The surface this nanobody covers on its target, a CopG family DNA-binding protein from Pseudomonadota, is made of several strands, their adjoining loops and one face of a helix. It is rich in alanine and glycine, with a few aromatic side chains and a largely acidic border.

Target sequence: MQYPVLIEDGSETTAFGVVFPDLPGCFSAGDTLGSALLAAREAAAAWIEAAVEAGTAIPAPSGPGDVRNLADGKGWTLHLIDLDRPDDGVR

Starting nanobody: QWQLVESGGGLVQAGGSLRLSCTASGFTIRDFNMGWYRQTAGNEREWVAFISKDGNAYYADSVKGRFTISRDNAKNTVYLQMNSLKPEDTAVYYCAAVDERELEFSWGQGTPVTVSS

Structure prediction before any mutation:
């Protein structure tokens, strides 16, 4: 399942920043785009695990068009991250 | 100017505990998601924990059950309670703040933690 992320590029003095529009409070950072995305995958896995443990529904991913409009207004870039979801056991 | 200042690091024996603090100045943390990262020599920073502005906490597998992140908005401070420390927890620990509306990322200067066996 692919989830959109919004990324603000880093500089010599700031980190690459990553947030998940569909996962409230889930974010990551890194010194490079690659490390920020790796950290984003780990952070989202922890977020999803906590939601499952709490019995909270995992939000469905937003469409790229809705998220792209938000990113364009702020100069951010859009990426898609493939996340593992709990298997419902019926499949 | 926005600043994050980490403190509380030091030298501790394996099995010991430390509490790190990250105090913000120039902004209030109430509207920010806050996180802790750590960096060992020759490696990029790795995620440790984050706490949402609503107070929900999340942890990397390597620290789950041993570390606790918390926030005190009135003191403009985020904490990382580190228990059952291991030599592999040796790193410089950095605080980060993210405002989802502005997508701003700030690093602190870091506080070194050394865990001896």
């Amino acid at each position: 399942m692919q989830y959109p992320v919004l990324i603000e590029d880093g500089s010599e003095t700031t980190a690459f920043g990553v947030v998940f529009p569909d996962l409230p409070g889930c974010f990551s950072a890194g010194d490079t785009l690659g490390s920020a995305l790796l950290a984003a995958r780990e952070a989202a896995a922890a977020w999803i695990e906590a939601a499952v443990e709490a019995g909270t529904a995992i939000p469905a991913p937003s469409g790229p068009g809705d998220v792209r409009n938000l990113a364009d207004g702020k100069g951010w870039t859009l990426h898609l991250i493939d996340l593992d979801r709990p298997d419902d056991g019926v499949r | 100017q926005w600043q994050l200042v980490e403190s509380g690091g030091g030298l501790v024996q394996a099995g010991g505990s430390l509490r790190l603090s990250c105090t913000a100045s120039g902004f209030t943390i109430r509207d920010f998601n806050m996180g802790w990262y750590r960096q060992t020599a020759g490696n990029e920073r790795e995620w440790v924990a984050f706490i949402s502005k609503d107070g929900n906490a999340y942890y990397a597998d390597s620290v789950k059950g041993r570390f606790t992140i918390s926030r005190d908005n009135a003191k403009n401070t985020v904490y990382l309670q580190m228990n059952s420390l291991k030599p592999e927890d040796t790193a410089v620990y950095y605080c980060a703040a993210v405002d989802e509306r502005e997508l701003e990322f700030s690093w602190g200067q870091g506080t070194p933690v050394t865990v001896s066996s």

All structures here are computed, and each mutation's effect is inferred from how the predicted interface is rated, not from measurement. Residues are numbered sequentially along each chain, without an antibody scheme. The starting nanobody is the first working design, and mutations carry forward only when a design outranks the working one.

The first design has phenylalanine in place of Leu103 and methionine in place of Phe105, both in CDR3. Leu103 lies against the target's Leu6, Glu8, Val19 and Trp76, and Phe105 against its Gly17, Phe27 and Ala29. The pair is predicted to weaken binding. No reliable pose emerges, so neither mutation can be singled out.

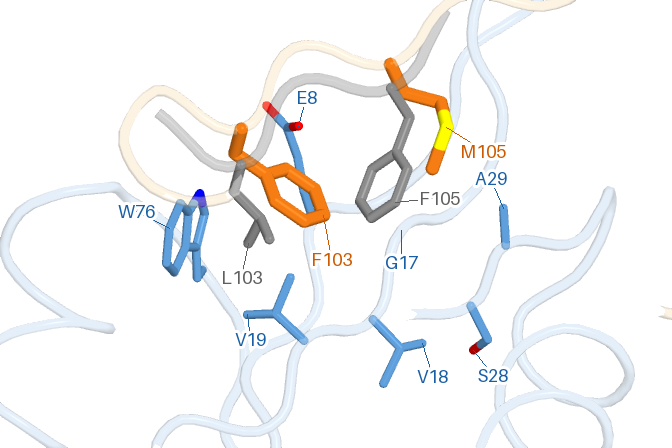
Phenylalanine in place of Leu103 and methionine in place of Phe105, with old side chains gray, new ones orange, and target residues including Val19, Ala29 and Trp76 blue. Here and below, any dashes link polar atoms that lie close in one sampled model; some don't hold up in repeat predictions, and the text doesn't count them.

Arginine in place of Phe50 changes a CDR2 residue that rests on the target's Gly25, Cys26, Phe27, Ala43 and Trp47. The design ranks lower. Its placement is uncertain, but this mostly nonpolar patch probably offers little to compensate a buried charge.

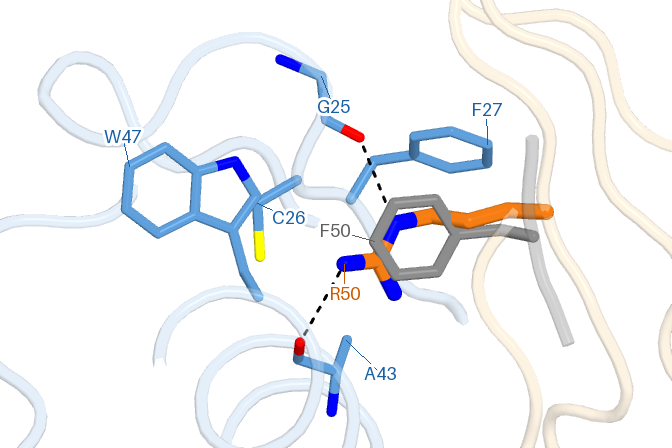
Arginine in place of Phe50, near the target's Cys26, Phe27, Ala43 and Trp47.

In CDR1, glycine in place of Asn33 removes a side chain that meets the target's Gly25 and Phe27. This is expected to hurt. There is no dependable pose to inspect, though lost contact and a looser loop are both plausible causes.

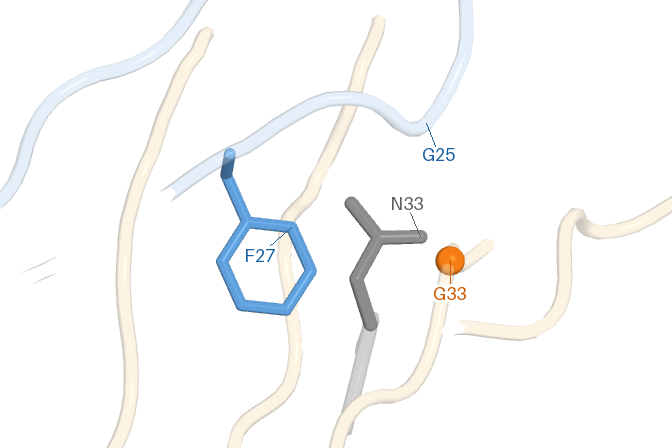
Glycine in place of Asn33, beside the target's Gly25 and Phe27.

The next design combines asparagine in place of Gly35, which grazes the target's Phe27 from CDR1, with tyrosine in place of Phe105, which covers the target's Gly17, Phe27 and Ala29. It ranks far lower, and the complex is not modelled with confidence. Crowding at position 35 or burial of the new hydroxyl could be responsible.

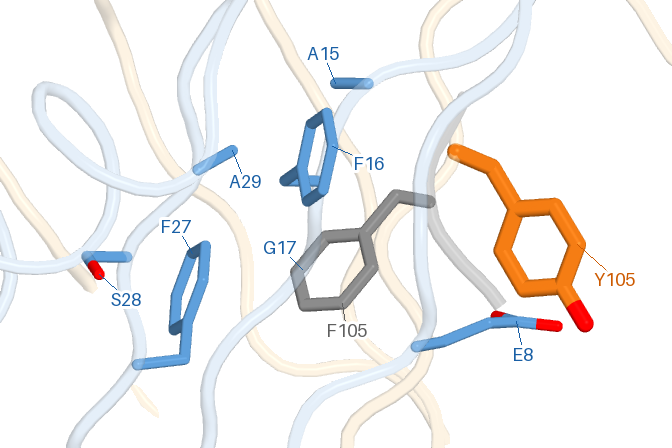
Tyrosine in place of Phe105, with the variant laid onto the earlier design's pose near the target's Gly17, Phe27 and Ala29.

Glutamate in place of Arg101 reverses the charge of a CDR3 residue whose backbone hydrogen-bonds to the target's Lys74. Predicted binding is about unchanged, and the mutation is not kept. Glu101 makes no persistent contact, which suggests that neither the arginine nor that bond matters much in this setting.

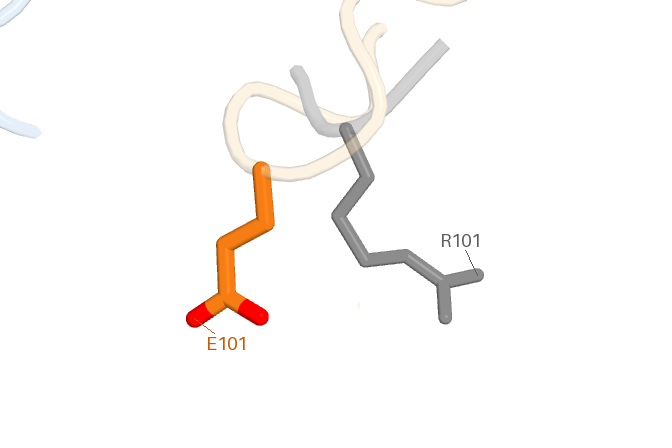
Glutamate in place of Arg101, with no target residue close enough to be drawn.

Tyrosine in place of Ser52 puts a ring where CDR2 only brushes the target's Gly25. The mutation is expected to reduce affinity sharply. No trustworthy pose results; there may be too little room for a ring so near the target's backbone.

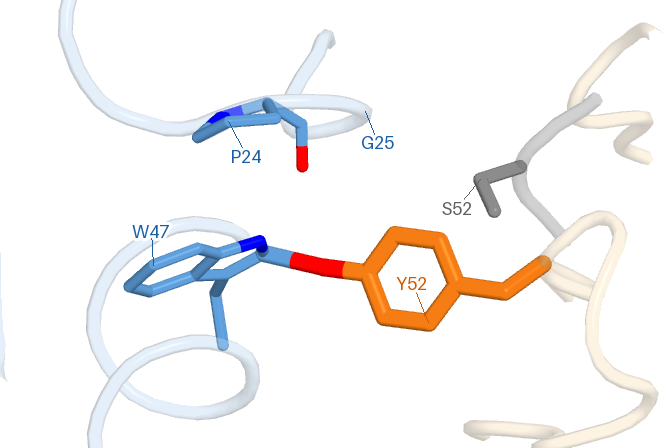
Tyrosine in place of Ser52, near the target's Pro24, Gly25 and Trp47.

Threonine in place of Ser52, again beside the target's Gly25, comes with arginine in place of Glu104, a CDR3 residue with no regular partner. The pair is predicted to strengthen binding and becomes the working design. Thr52 now sits against the target's Gly25, which the binder's Phe50 releases, and Arg104 just reaches the target's Glu8. The added methyl may fill a small gap, and a positive charge may suit the acidic neighbor, but their shares cannot be separated.

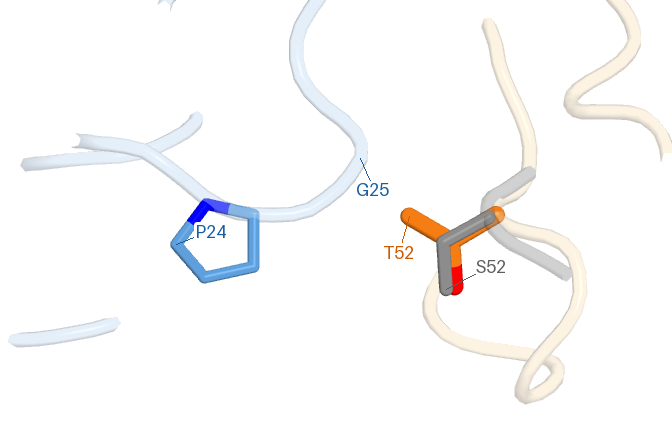
Threonine in place of Ser52, beside the target's Pro24 and Gly25.

Asparagine in place of Glu100 alters a CDR3 side chain that hydrogen-bonds to the backbone of the target's Gly25. The design underperforms badly in silico and has no well-defined pose. The shorter, neutral side chain probably cannot reproduce a bond that helps position the loop.

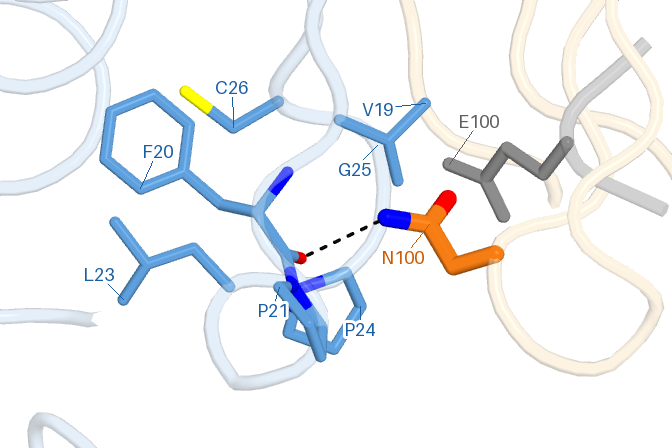
Asparagine in place of Glu100, near the target's Pro24, Gly25 and Cys26.

Another design has isoleucine in place of Phe50 and methionine in place of Phe105. At this stage Phe50 contacts the target's Cys26, Phe27 and Ala43, while Phe105 spans its Ala15, Gly17 and Phe27 through Ala29. The combination is expected to hurt. Ile50 retains only the target's Phe27, Met105 meets its Gly17, Phe27 and Trp76, and the hydrogen bond from the binder's Tyr37 moves along the target's backbone from Ala29 to Phe27. Losing both rings may unsettle how the nanobody sits.

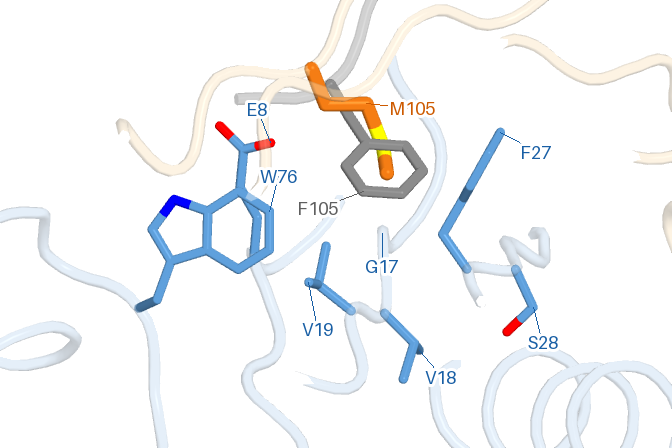
Methionine in place of Phe105, with the old binder laid onto the new pose near the target's Gly17, Phe27 and Trp76.

Valine in place of Tyr58 shortens a CDR2 residue lying along the target's helix at Ala46, Trp47 and Ala50. It is predicted to weaken binding. Val58 no longer reaches the target's Ala50, and the binder's Phe50 loses the target's Ala43. A broad ring probably covers this alanine-rich face more fully.

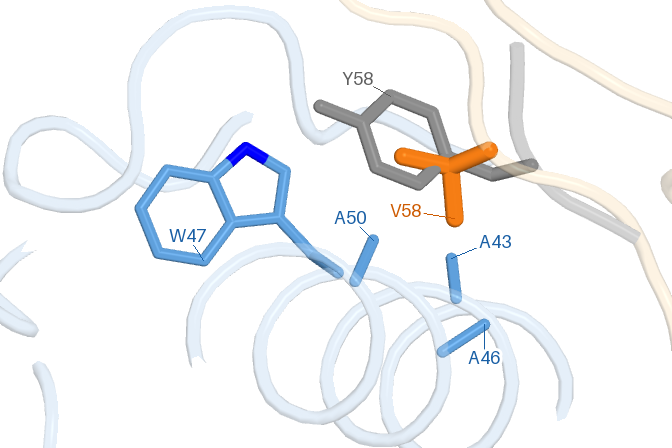
Valine in place of Tyr58, with the target's Ala43, Ala46, Trp47 and Ala50.

Methionine in place of Phe50, over the target's Cys26, Phe27 and Ala43, is paired with leucine in place of Arg104, at the edge of its Glu8. This design ranks lower. Met50 trades the target's Phe27 for its Trp47, and Leu104 finds no lasting contact. The cost could lie in the altered packing, the lost charge or both.

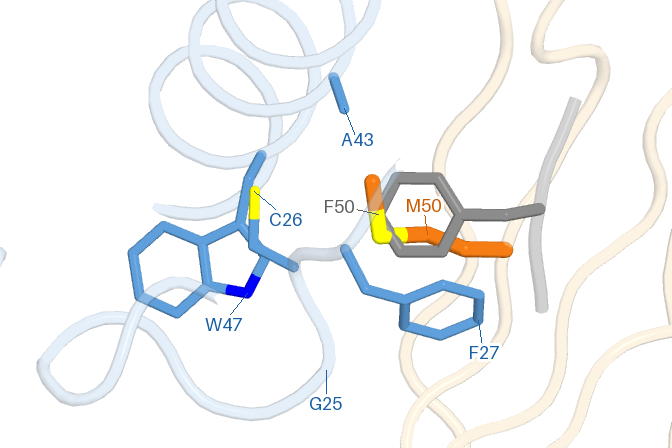
Methionine in place of Phe50, among the target's Cys26, Phe27, Ala43 and Trp47.

Isoleucine in place of Met34 and leucine in place of Val98 both concern the target's Phe27, which Met34 skims from CDR1 and Val98 presses on from CDR3. Together they are expected to enhance affinity, and both enter the working design. Their own contacts look much as before, but CDR3 resettles. Phe105 leaves the target's Gly17 and Phe27 and forms a backbone-to-backbone hydrogen bond with its Ala15, while the binder's Ser106 bonds to the backbone of the target's Thr13. These bonds may explain the gain, despite the binder's Glu44 now lying near the target's like-charged Asp31.

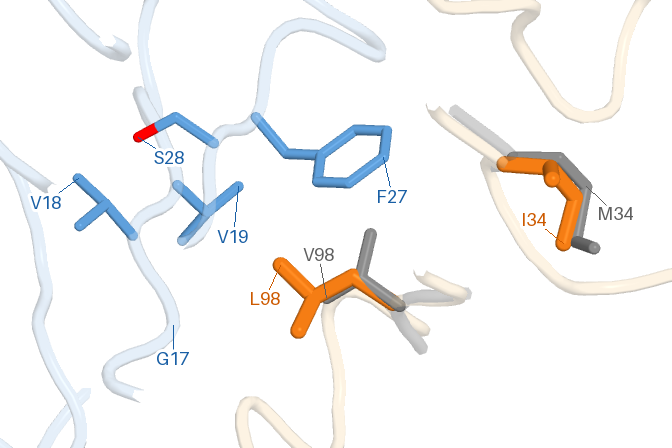
Leucine in place of Val98 and isoleucine in place of Met34, near the target's Gly17, Val19 and Phe27.

Methionine in place of Phe50 is next combined with threonine in place of Tyr58. The first ring touches the target's Cys26, Phe27 and Ala43, the second its Ala46, Trp47 and Ala50. The design underperforms in silico. Met50 loses the target's Ala43 and Thr58 keeps only its Ala46, so thinner coverage of the helix is a likely cause, as with valine at position 58.

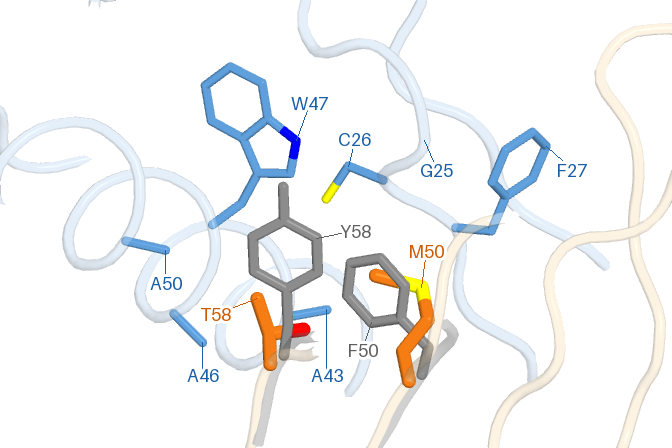
Methionine in place of Phe50 and threonine in place of Tyr58, with the target's Phe27, Ala43, Ala46, Trp47 and Ala50.

The same methionine in place of Phe50 then comes with threonine in place of Phe105, which lies on the target's Ala15 and Ala29. The design ranks about level, and the working design stands. Here Met50 preserves the ring's contacts with the target's Cys26, Phe27 and Ala43. Thr105 keeps the backbone bond to the target's Ala15 and also bonds to it through its hydroxyl. Neither ring appears indispensable in this setting, although the mutations could offset each other.

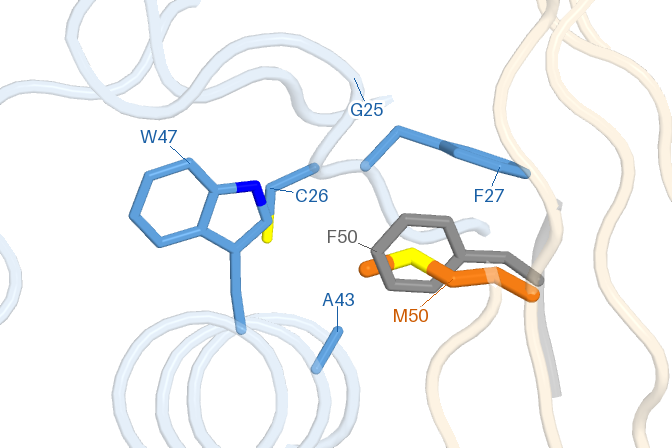
Methionine in place of Phe50, beside the target's Cys26, Phe27 and Ala43.

Threonine in place of Asn33, which contacts the target's Gly25 and Phe27, is joined by valine in place of Leu98, also on that Phe27. The pair is expected to reduce affinity. Both new residues still touch the target's Phe27, and Thr33 hydrogen-bonds to its Gly25 backbone, but the binder's Phe50 and Leu103 lose the target's Phe27 and Leu6, respectively. The lost packing may outweigh the polar gain.

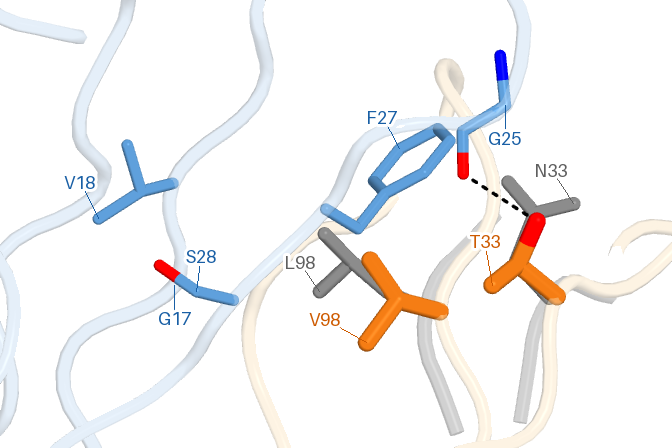
Threonine in place of Asn33 and valine in place of Leu98, near the target's Gly17, Gly25 and Phe27.

Proline in place of Phe105 changes the residue that covers the target's Ala15 and Ala29 and pairs with the Ala15 backbone. Predicted binding stays about the same, so phenylalanine remains. Pro105 retains the backbone bond and fits against the target's Ala15, Phe16, Gly17 and Ala29. As with threonine, backbone placement now seems to count for more than an aromatic side chain.

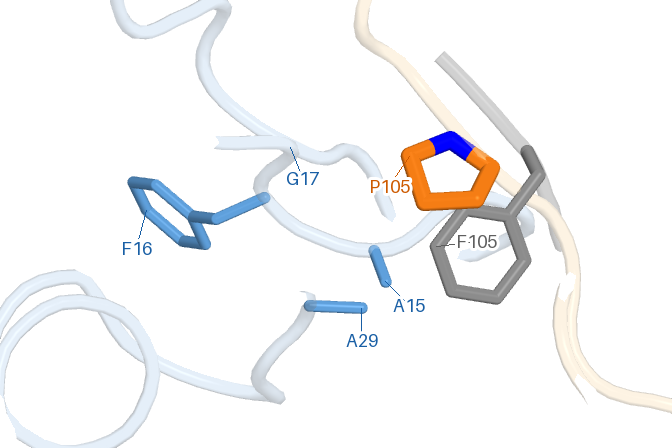
Proline in place of Phe105, with the target's Ala15, Phe16, Gly17 and Ala29.

Valine in place of Ile34 trims a residue in only glancing contact with the target's Phe27. This is expected to help, and it gives the new working design. Val34 touches the target just as lightly, so the contacts do not explain the gain. An effect on packing beneath CDR1 is possible.

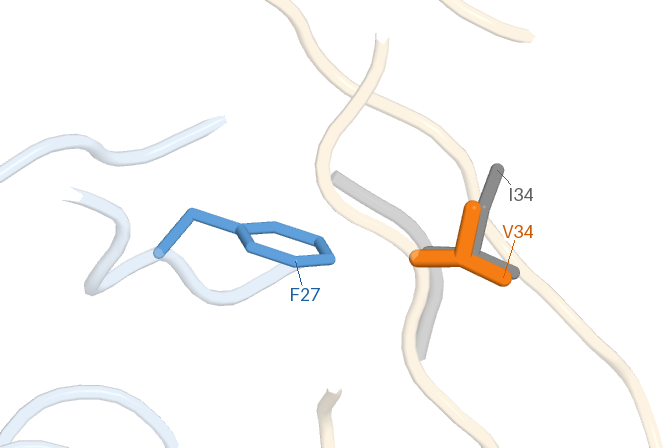
Valine in place of Ile34, near the target's Phe27.

Tyrosine in place of Gly35, at the fringe of the target's Phe27, is combined with glutamate in place of Arg101, which now brushes its Lys74 and Trp76. The design is predicted to weaken binding greatly and cannot be placed reliably. Since Glu101 is neutral in the starting nanobody and Asn35 also belongs to a much poorer design, crowding at position 35 is a reasonable but unconfirmed explanation.

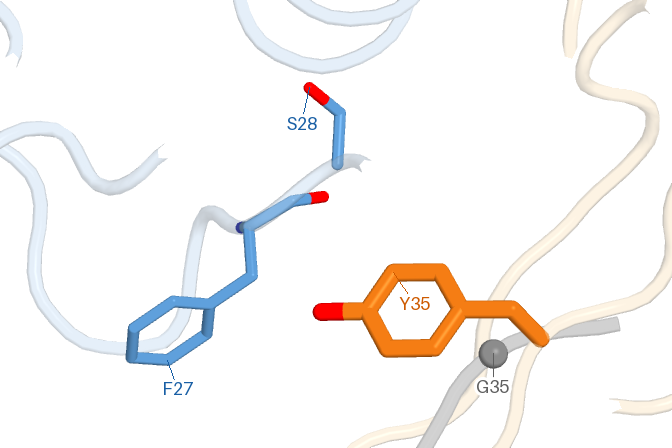
Tyrosine in place of Gly35, beside the target's Phe27 and Ser28.

Methionine in place of Val34 also comes with glutamate in place of Arg101; the valine lightly touches the target's Phe27, and the arginine its Lys74 and Trp76. This design ranks far lower. Both new side chains remain marginal to the interface. The binder's Glu102 gains a salt bridge to the target's Lys74, while the binder's Trp47, Leu103 and Arg104 lose packing against the target's Ala39, Gly17 and Glu8, respectively. A preference for a compact residue 34 would fit all the variants there, but Glu101 may also cost more than it does in the starting nanobody.

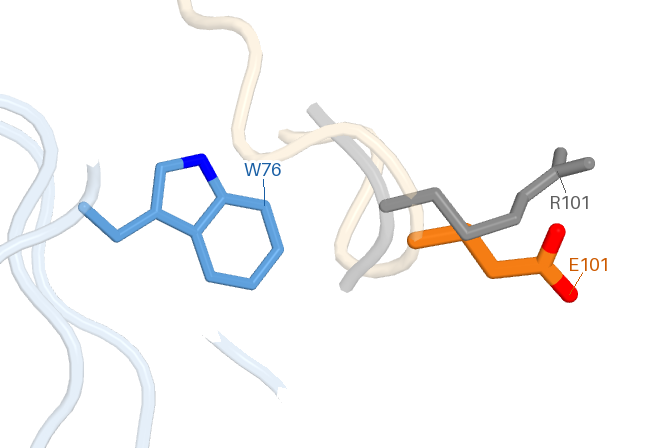
Glutamate in place of Arg101, near the target's Trp76.

The best design overall has valine in place of Met34, threonine in place of Ser52, leucine in place of Val98 and arginine in place of Glu104. It ranks far higher than the start, and its interface is predicted with confidence.

Final nanobody: QWQLVESGGGLVQAGGSLRLSCTASGFTIRDFNVGWYRQTAGNEREWVAFITKDGNAYYADSVKGRFTISRDNAKNTVYLQMNSLKPEDTAVYYCAALDERELRFSWGQGTPVTVSS

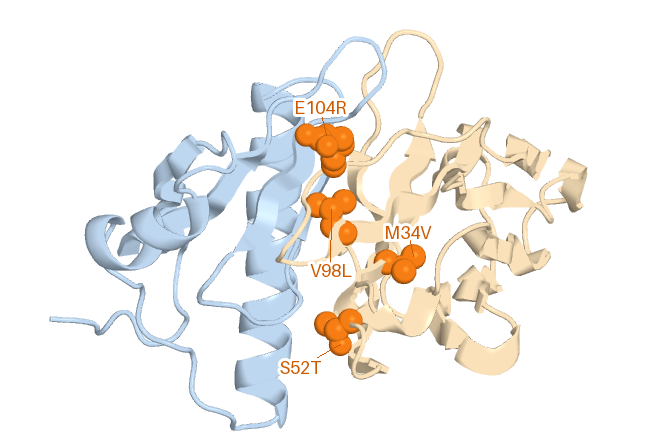
The whole final complex, with the target pale blue, the binder pale orange and the side chains that differ from the start as orange spheres.

The predictions favor a binder that surrounds the target's Phe27 with Asn33, Phe50 and Leu98, and covers the alanine-rich helix with the rings of its own Trp47 and Tyr58. Position 50 suits a large nonpolar side chain, with methionine tolerated in one combination. Beside the target's Gly25, they favor Glu100 and a small residue such as threonine at 52. In CDR3, Leu103 fills the patch around the target's Leu6, Val19 and Trp76, and Arg104 forms a salt bridge with its Glu8. Position 105 can take phenylalanine, proline or probably threonine once its backbone pairs with the target's Ala15. Valine is preferred at 34, despite scarcely meeting the target.

The framework also carries much of the modelled interface, although no mutation tests it. Besides the binder's Trp47, its Tyr37 and Trp107 lie on the target's Ala29, its Arg45 pairs with the target's Asp31, and its Lys64 with the target's Glu49 and Glu53.

On the binder, the predictions argue against arginine at 50, a bulky ring at 52, and shorter side chains at 33, 58 or 100. They also favor leaving Gly35 alone, though that evidence comes only from paired mutations.